Biochemist: The target is a polyketide cyclase/dehydrase from Pseudomonadota: MPTVRARRIINAPVAQIWAAIRDFGSHSQWIEHHPKITLEGGDGLTIGVRRRVTYSDGSYFDEVLTGMDDRVWVQEYDVIGELPLPVYNVYGAMQLYPVSGEGPTLVERRLTYDTPLSEAEARDFEQSRLQLLSGSLDILAALFE

The starting minibinder is: MSAKKMTREELIKEIRHNQKLMQQAEAEFMKLGKEDPASYMQVHNILLELLQELQRQLAEVEAE

This is the structural model for those sequences.
Amino acid sequence: MPTVRARRIINAPVAQIWAAIRDFGSHSQWIEHHPKITLEGGDGLTIGVRRRVTYSDGSYFDEVLTGMDDRVWVQEYDVIGELPLPVYNVYGAMQLYPVSGEGPTLVERRLTYDTPLSEAEARDFEQSRLQLLSGSLDILAALFE
Amino acid sequence: MSAKKMTREELIKEIRHNQKLMQQAEAEFMKLGKEDPASYMQVHNILLELLQELQRQLAEVEAE
Repeated sequence: MPTVRARRIINAPVAQIWAAIRDFGSHSQWIEHHPKITLEGGDGLTIGVRRRVTYSDGSYFDEVLTGMDDRVWVQEYDVIGELPLPVYNVYGAMQLYPVSGEGPTLVERRLTYDTPLSEAEARDFEQSRLQLLSGSLDILAALFE
Repeated sequence: MSAKKMTREELIKEIRHNQKLMQQAEAEFMKLGKEDPASYMQVHNILLELLQELQRQLAEVEAE
């Protein structure tokens, strides 16, 4: 199973960044194109809450919050339902690592999936995912500039 | 597990990005007076392990 990892150092303390991302319903500000996020089954801090991420063209995907640990700054989720993409068994994570106490933070986004694509197509898809995840981290970083 | 192979150019780009992150983390650690060595070492080790893996993949691609 490939895992795509986008990493960035964001110039803010871990607690500030974590406060911005820990609510699973609050990510629109830094997800590209700022989709609408709606929740079902709890609030954004409820393990098992489902979110629908809906873009302006009406396309959407659904995700479920599967793990969160405020002590080590990790948030995990599964992508559920049929995707318009050639992937399955998709899950992701946000992970923060402080570089120093009140200093900057290493932020990692991970995405893991299975794919039936050929080797060349799978490589192109992985690069597109890396660019998407990295772009979201750039937008997130801008919130703390 | 069968890992997809990156191209030589993709690997070099990822190595340079990872090295830049390592340099940034070290610079901030030094700038802040080495206040939190445990946190810095965790970040350093994460980036170093990834750098080593990317370098192994590049060596494999260059040997083909």

Structural biologist: Every structure and binding outcome here is predicted from modelled interfaces, not measured.

Biochemist: The binder's loop residue Asp36 rests against target Ser100. If D36A were made, would binding suffer?

Structural biologist: No, it is predicted to hold steady. Ala36 has no stable contact and the binder sits differently, so the aspartate seems dispensable here. The start remains the running best.

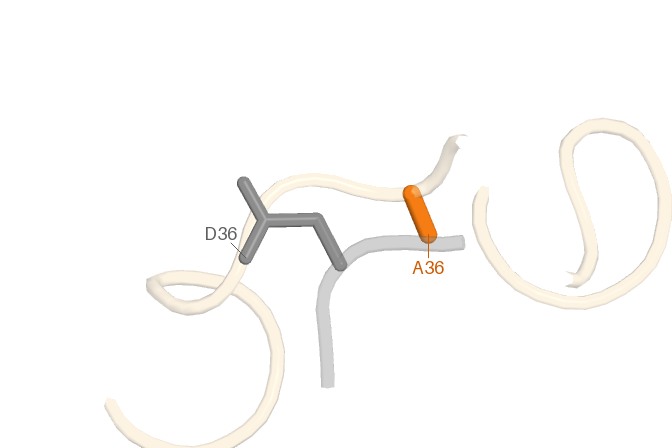
D36A, with the old binder laid onto the new pose: old side chain gray, new orange, and target residues, blue in other close-ups, too distant to draw. Here and below, any dashes link polar atoms that lie close in one sampled model; some don't hold up in repeat predictions, and the text doesn't count them.

Biochemist: In binder helix 2, Leu47 lies against target Leu106. Does L47V hurt binding?

Structural biologist: Yes, it hurts predicted binding, and no reliable pose emerges. Valine may be too short to reach Leu106, so leucine stays.

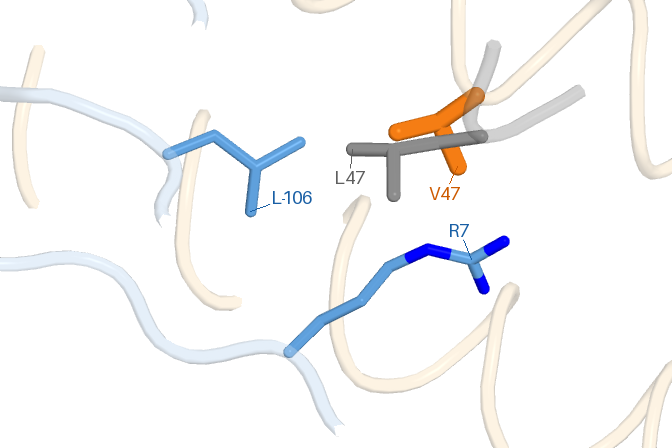
L47V with target Arg7 and Leu106.

Biochemist: The binder's loop residue Lys4 forms a salt bridge with target Glu126. True or false: K4E would cost some binding.

Structural biologist: False; predicted binding is retained. Glu4 finds no lasting partner, suggesting that the salt bridge contributes little. The mutation is not carried forward.

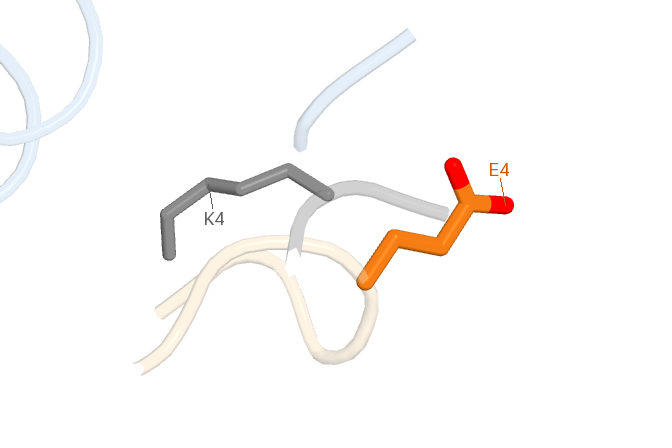
K4E, with the old binder laid onto the new pose.

Biochemist: Tyr40, in binder helix 2, shares a backbone hydrogen bond with target Val99. How would you categorise Y40V?

Structural biologist: As affinity-reducing in the prediction, so Tyr40 stays. The pose is uncertain. Valine could make the same backbone bond, so the lost ring or valine's poorer fit in helices may be responsible.

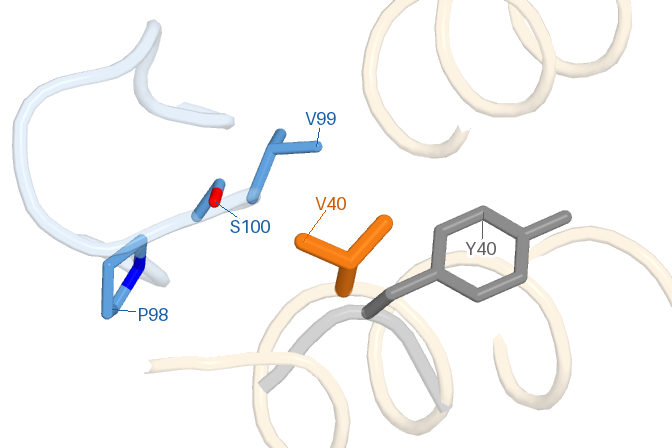
Y40V laid onto the earlier pose, with target Pro98, Val99 and Ser100.

Biochemist: Gln24, in binder helix 1, grazes target Ile9. How would a design carrying Q24Y fare against the running best?

Structural biologist: Worse, by prediction, and it is dropped. The binder cannot be placed with confidence; perhaps the ring crowds this edge of the interface.

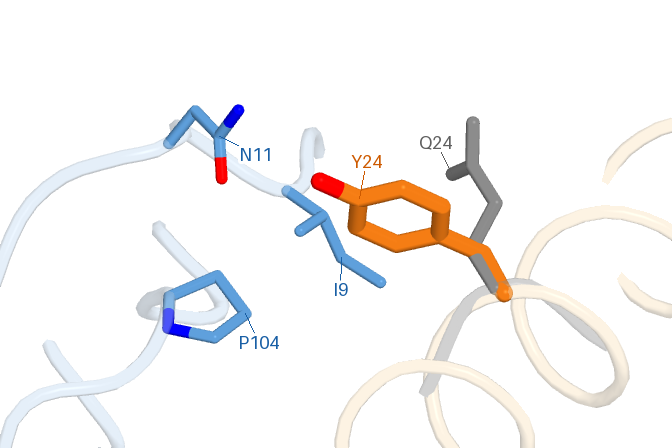
Q24Y laid onto the earlier pose, with target Ile9, Asn11 and Pro104.

Biochemist: Val43, in binder helix 2, nestles among target Tyr97, Val99 and Leu106. Would binding suffer with V43F?

Structural biologist: Yes, predicted binding suffers, with no dependable pose. Valine probably fills this hydrophobic hollow already, leaving no room for phenylalanine. Val43 stays.

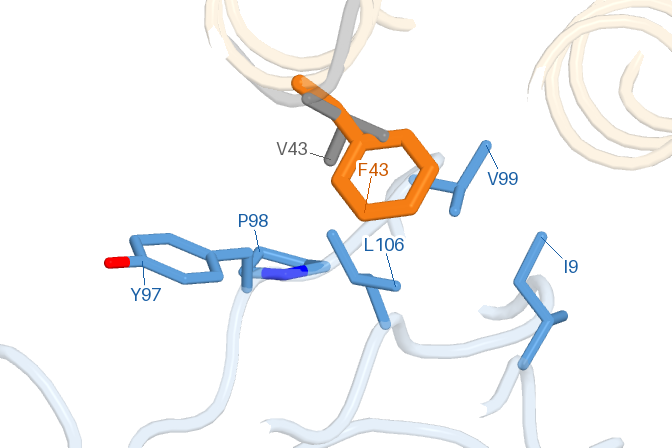
V43F laid onto the earlier pose, with target Tyr97, Val99 and Leu106.

Biochemist: Binder Asp36 meets target Ser100, and Ser39 in helix 2 meets target Pro98. Do D36T and S39W together hurt?

Structural biologist: No, computed binding is essentially unchanged. The pose is too uncertain for contacts to explain why, and neither mutation is kept.

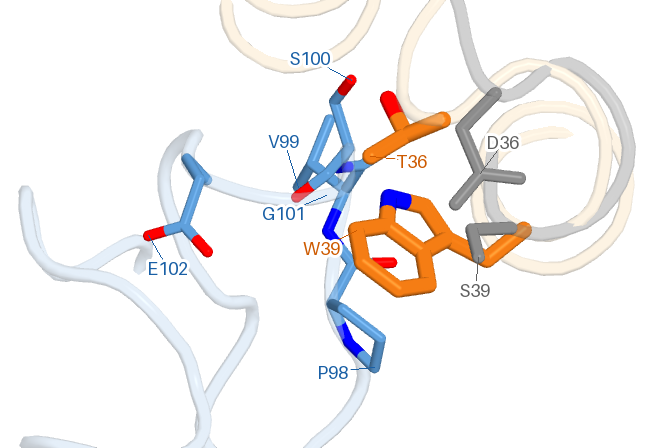
D36T and S39W laid onto the earlier pose, with target Pro98 through Glu102.

Biochemist: Binder Lys4 pairs with target Glu126, while Ala25 in helix 1 touches target Val99. True or false: K4R with A25F would cost binding.

Structural biologist: True, predicted binding drops, and both are discarded. There is no trustworthy pose. Arginine preserves the charge while phenylalanine adds considerable bulk, so crowding is plausible, but neither mutation is tested alone.

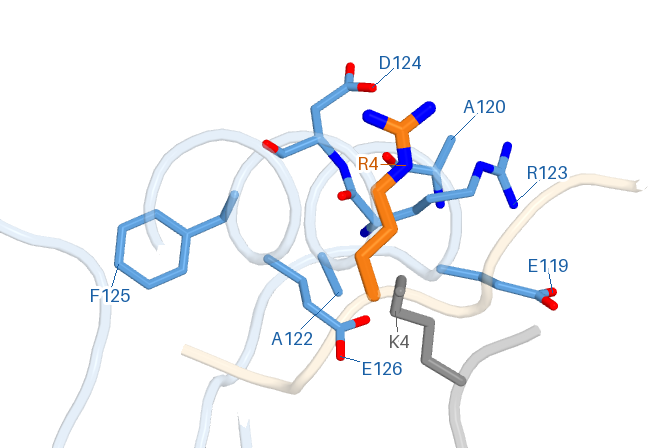
K4R laid onto the earlier pose, with target Ala122, Arg123 and Glu126.

Biochemist: K4Y replaces that same lysine beside target Glu126. Is it affinity-enhancing, affinity-reducing or neutral?

Structural biologist: Predicted to be affinity-enhancing, making this the running best. Tyr4 settles against target Ala122. A broad ring may cover this helix surface more usefully than an exposed salt bridge does.

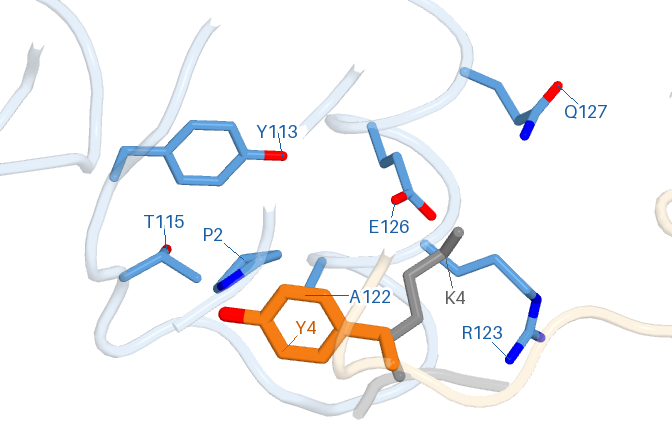
K4Y with target Pro2, Ala122, Arg123 and Glu126.

Biochemist: Glu35, in the loop between the binder's helices, has no consistent target contact. How would adding E35K fare?

Structural biologist: Better than the running best, by prediction, so it is carried forward. Lys35 brushes target Ser100 and Glu102. Binder Asp36 gains a hydrogen bond to Ser100 and Tyr40 leans on target Val99, though Ser39 loosens from target Pro98. A positive charge probably suits the neighbourhood of Glu102.

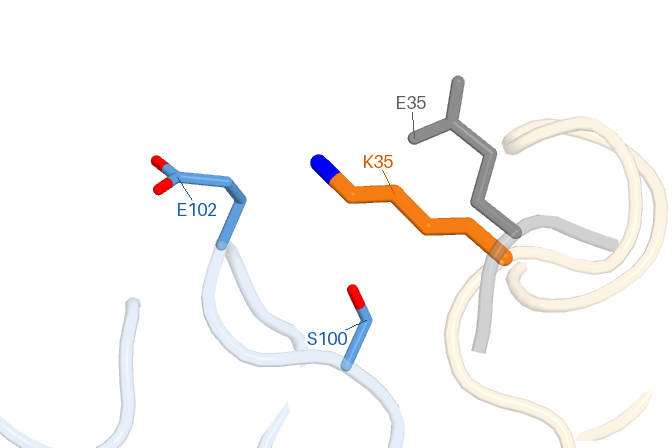
E35K with target Ser100 and Glu102.

Biochemist: The binder's terminal Met1 lightly touches target Thr3, and Leu50 in helix 2 skims target Arg7. Would binding suffer with M1S and L50E?

Structural biologist: No, predicted binding improves greatly, and both join the running best. Ser1 has no persistent contact and Glu50 only just reaches Arg7, so the contacts don't explain the gain. Charge attraction to Arg7 might help, but neither mutation can be credited alone.

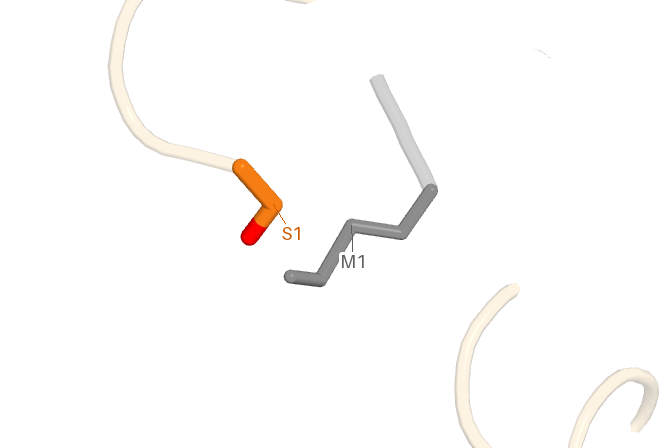
M1S, with the old binder laid onto the new pose.

Biochemist: Glu28, in binder helix 1, sits against target Pro104. Does E28A hurt?

Structural biologist: No, it helps predicted binding and is kept. Ala28 retains the proline contact, and binder Ser1 gains a backbone hydrogen bond with target Thr3. A small, helix-friendly side chain may suit the nonpolar proline better than a charged one.

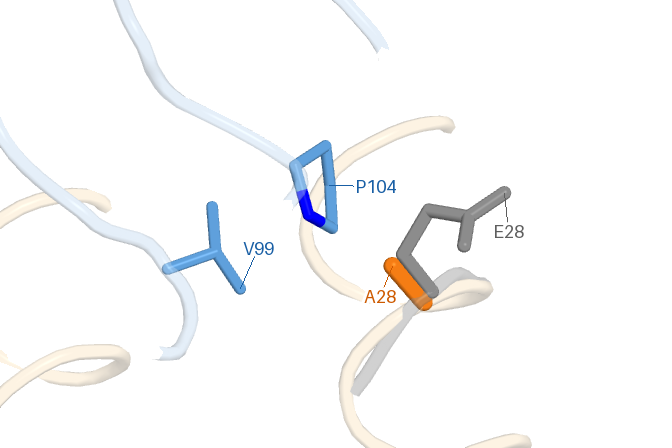
E28A with target Val99 and Pro104.

Biochemist: Leu21, in binder helix 1, lies across target Arg7, Arg8 and Ile9. True or false: L21F would cost binding.

Structural biologist: True, computed binding weakens, so leucine stays. Phe21 contacts only Arg8 and Ile9. Binder Ile46 gains contacts with target Arg7 and Leu106, and Glu50 forms a salt bridge with Arg7. However, binder His17 loses its hydrogen bond to Arg7's backbone, and Ser1 and Ala3 release target Thr3 and Pro2. The ring may shift the binder along this strand.

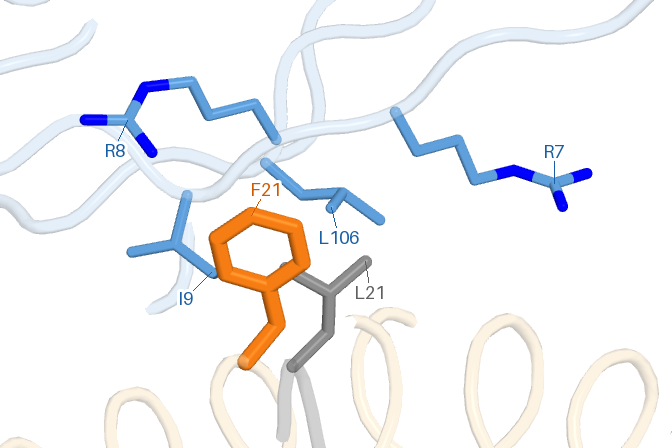
L21F with target Arg7, Arg8, Ile9 and Leu106.

Biochemist: Binder Ser39 now only grazes target Pro98 and Val99. How would you categorise S39H?

Structural biologist: Affinity-neutral in the prediction, and not kept. His39 sits more firmly against both, but binder Ser1 loses its bond to target Thr3, which may offset the benefit.

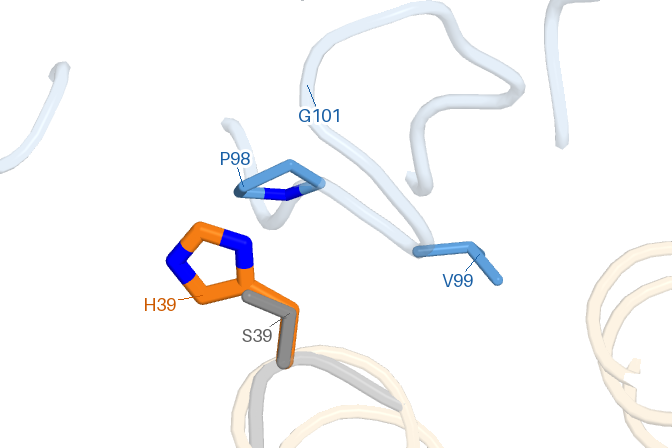
S39H with target Pro98, Val99 and Gly101.

Biochemist: With binder Leu21 spanning target Arg7 to Ile9, how would L21K fare against the running best?

Structural biologist: It is expected to bind worse, and is dropped. Lys21 hydrogen-bonds to Arg7's backbone and still touches Ile9. Binder Gln24 and Ile46 gain contacts, while Ser1, Ala3 and Glu10 lose theirs with target Thr3, Pro2 and Gln127. Since phenylalanine also loses, both leucine's shape and its nonpolar character probably matter.

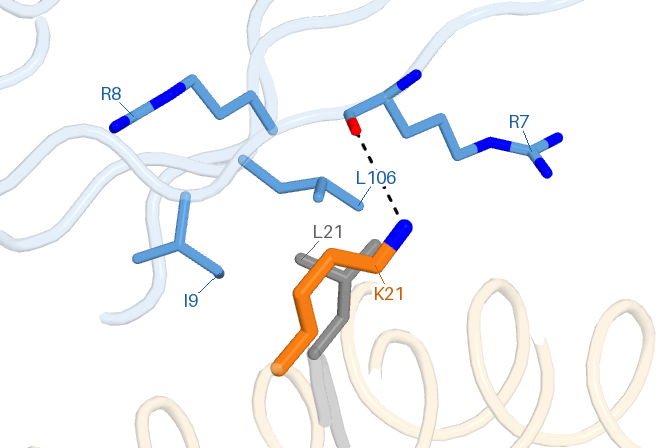
L21K with target Arg7, Arg8, Ile9 and Leu106.

Biochemist: Glu14, in binder helix 1, just reaches target Leu130. If E14I were made, would binding suffer?

Structural biologist: No, modelled binding holds steady. Ile14 makes no regular contact, suggesting a peripheral position. The running best is unchanged.

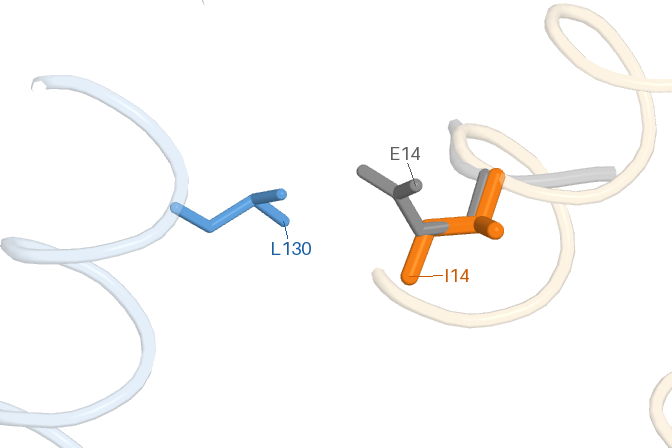
E14I with target Leu130.

Biochemist: Which design is best overall?

Structural biologist: The one carrying M1S, K4Y, E28A, E35K and L50E, predicted to bind far better than the start, with a confidently modelled interface: SSAYKMTREELIKEIRHNQKLMQQAEAAFMKLGKKDPASYMQVHNILLEELQELQRQLAEVEAE

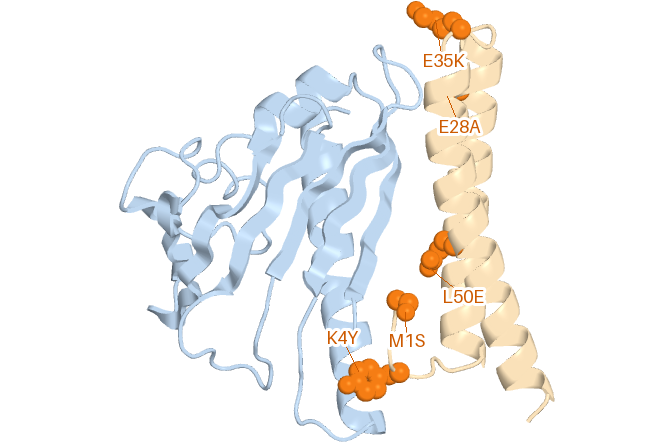
The final complex, with the target pale blue, the binder pale orange and side chains that differ from the start as orange spheres.

Biochemist: What does this target want from a binder?

Structural biologist: The predictions favor a closely fitted nonpolar core: binder Leu21 on the target's Arg7 to Ile9 strand, Val43 among target Tyr97, Val99 and Leu106, Leu47 reaching Leu106, and aromatic Tyr40 on Val99. Binder Gln42 and Ile46 also contact Tyr97, and His17 bonds to Arg7's backbone, though those positions are not varied.

Around that core, they favor tyrosine at binder position 4 against target Pro2, Ala122 and Arg123, a small residue at 28 against target Pro104, and lysine at 35, which forms a salt bridge with target Glu102 in the best design. Binder Ser1 and Glu50 are favored as a pair, while positions 14, 36 and 39 tolerate the mutations tried.

They argue against aromatic bulk at binder positions 21, 24 and 43, lysine at 21, and shrinking 40 or 47 to valine.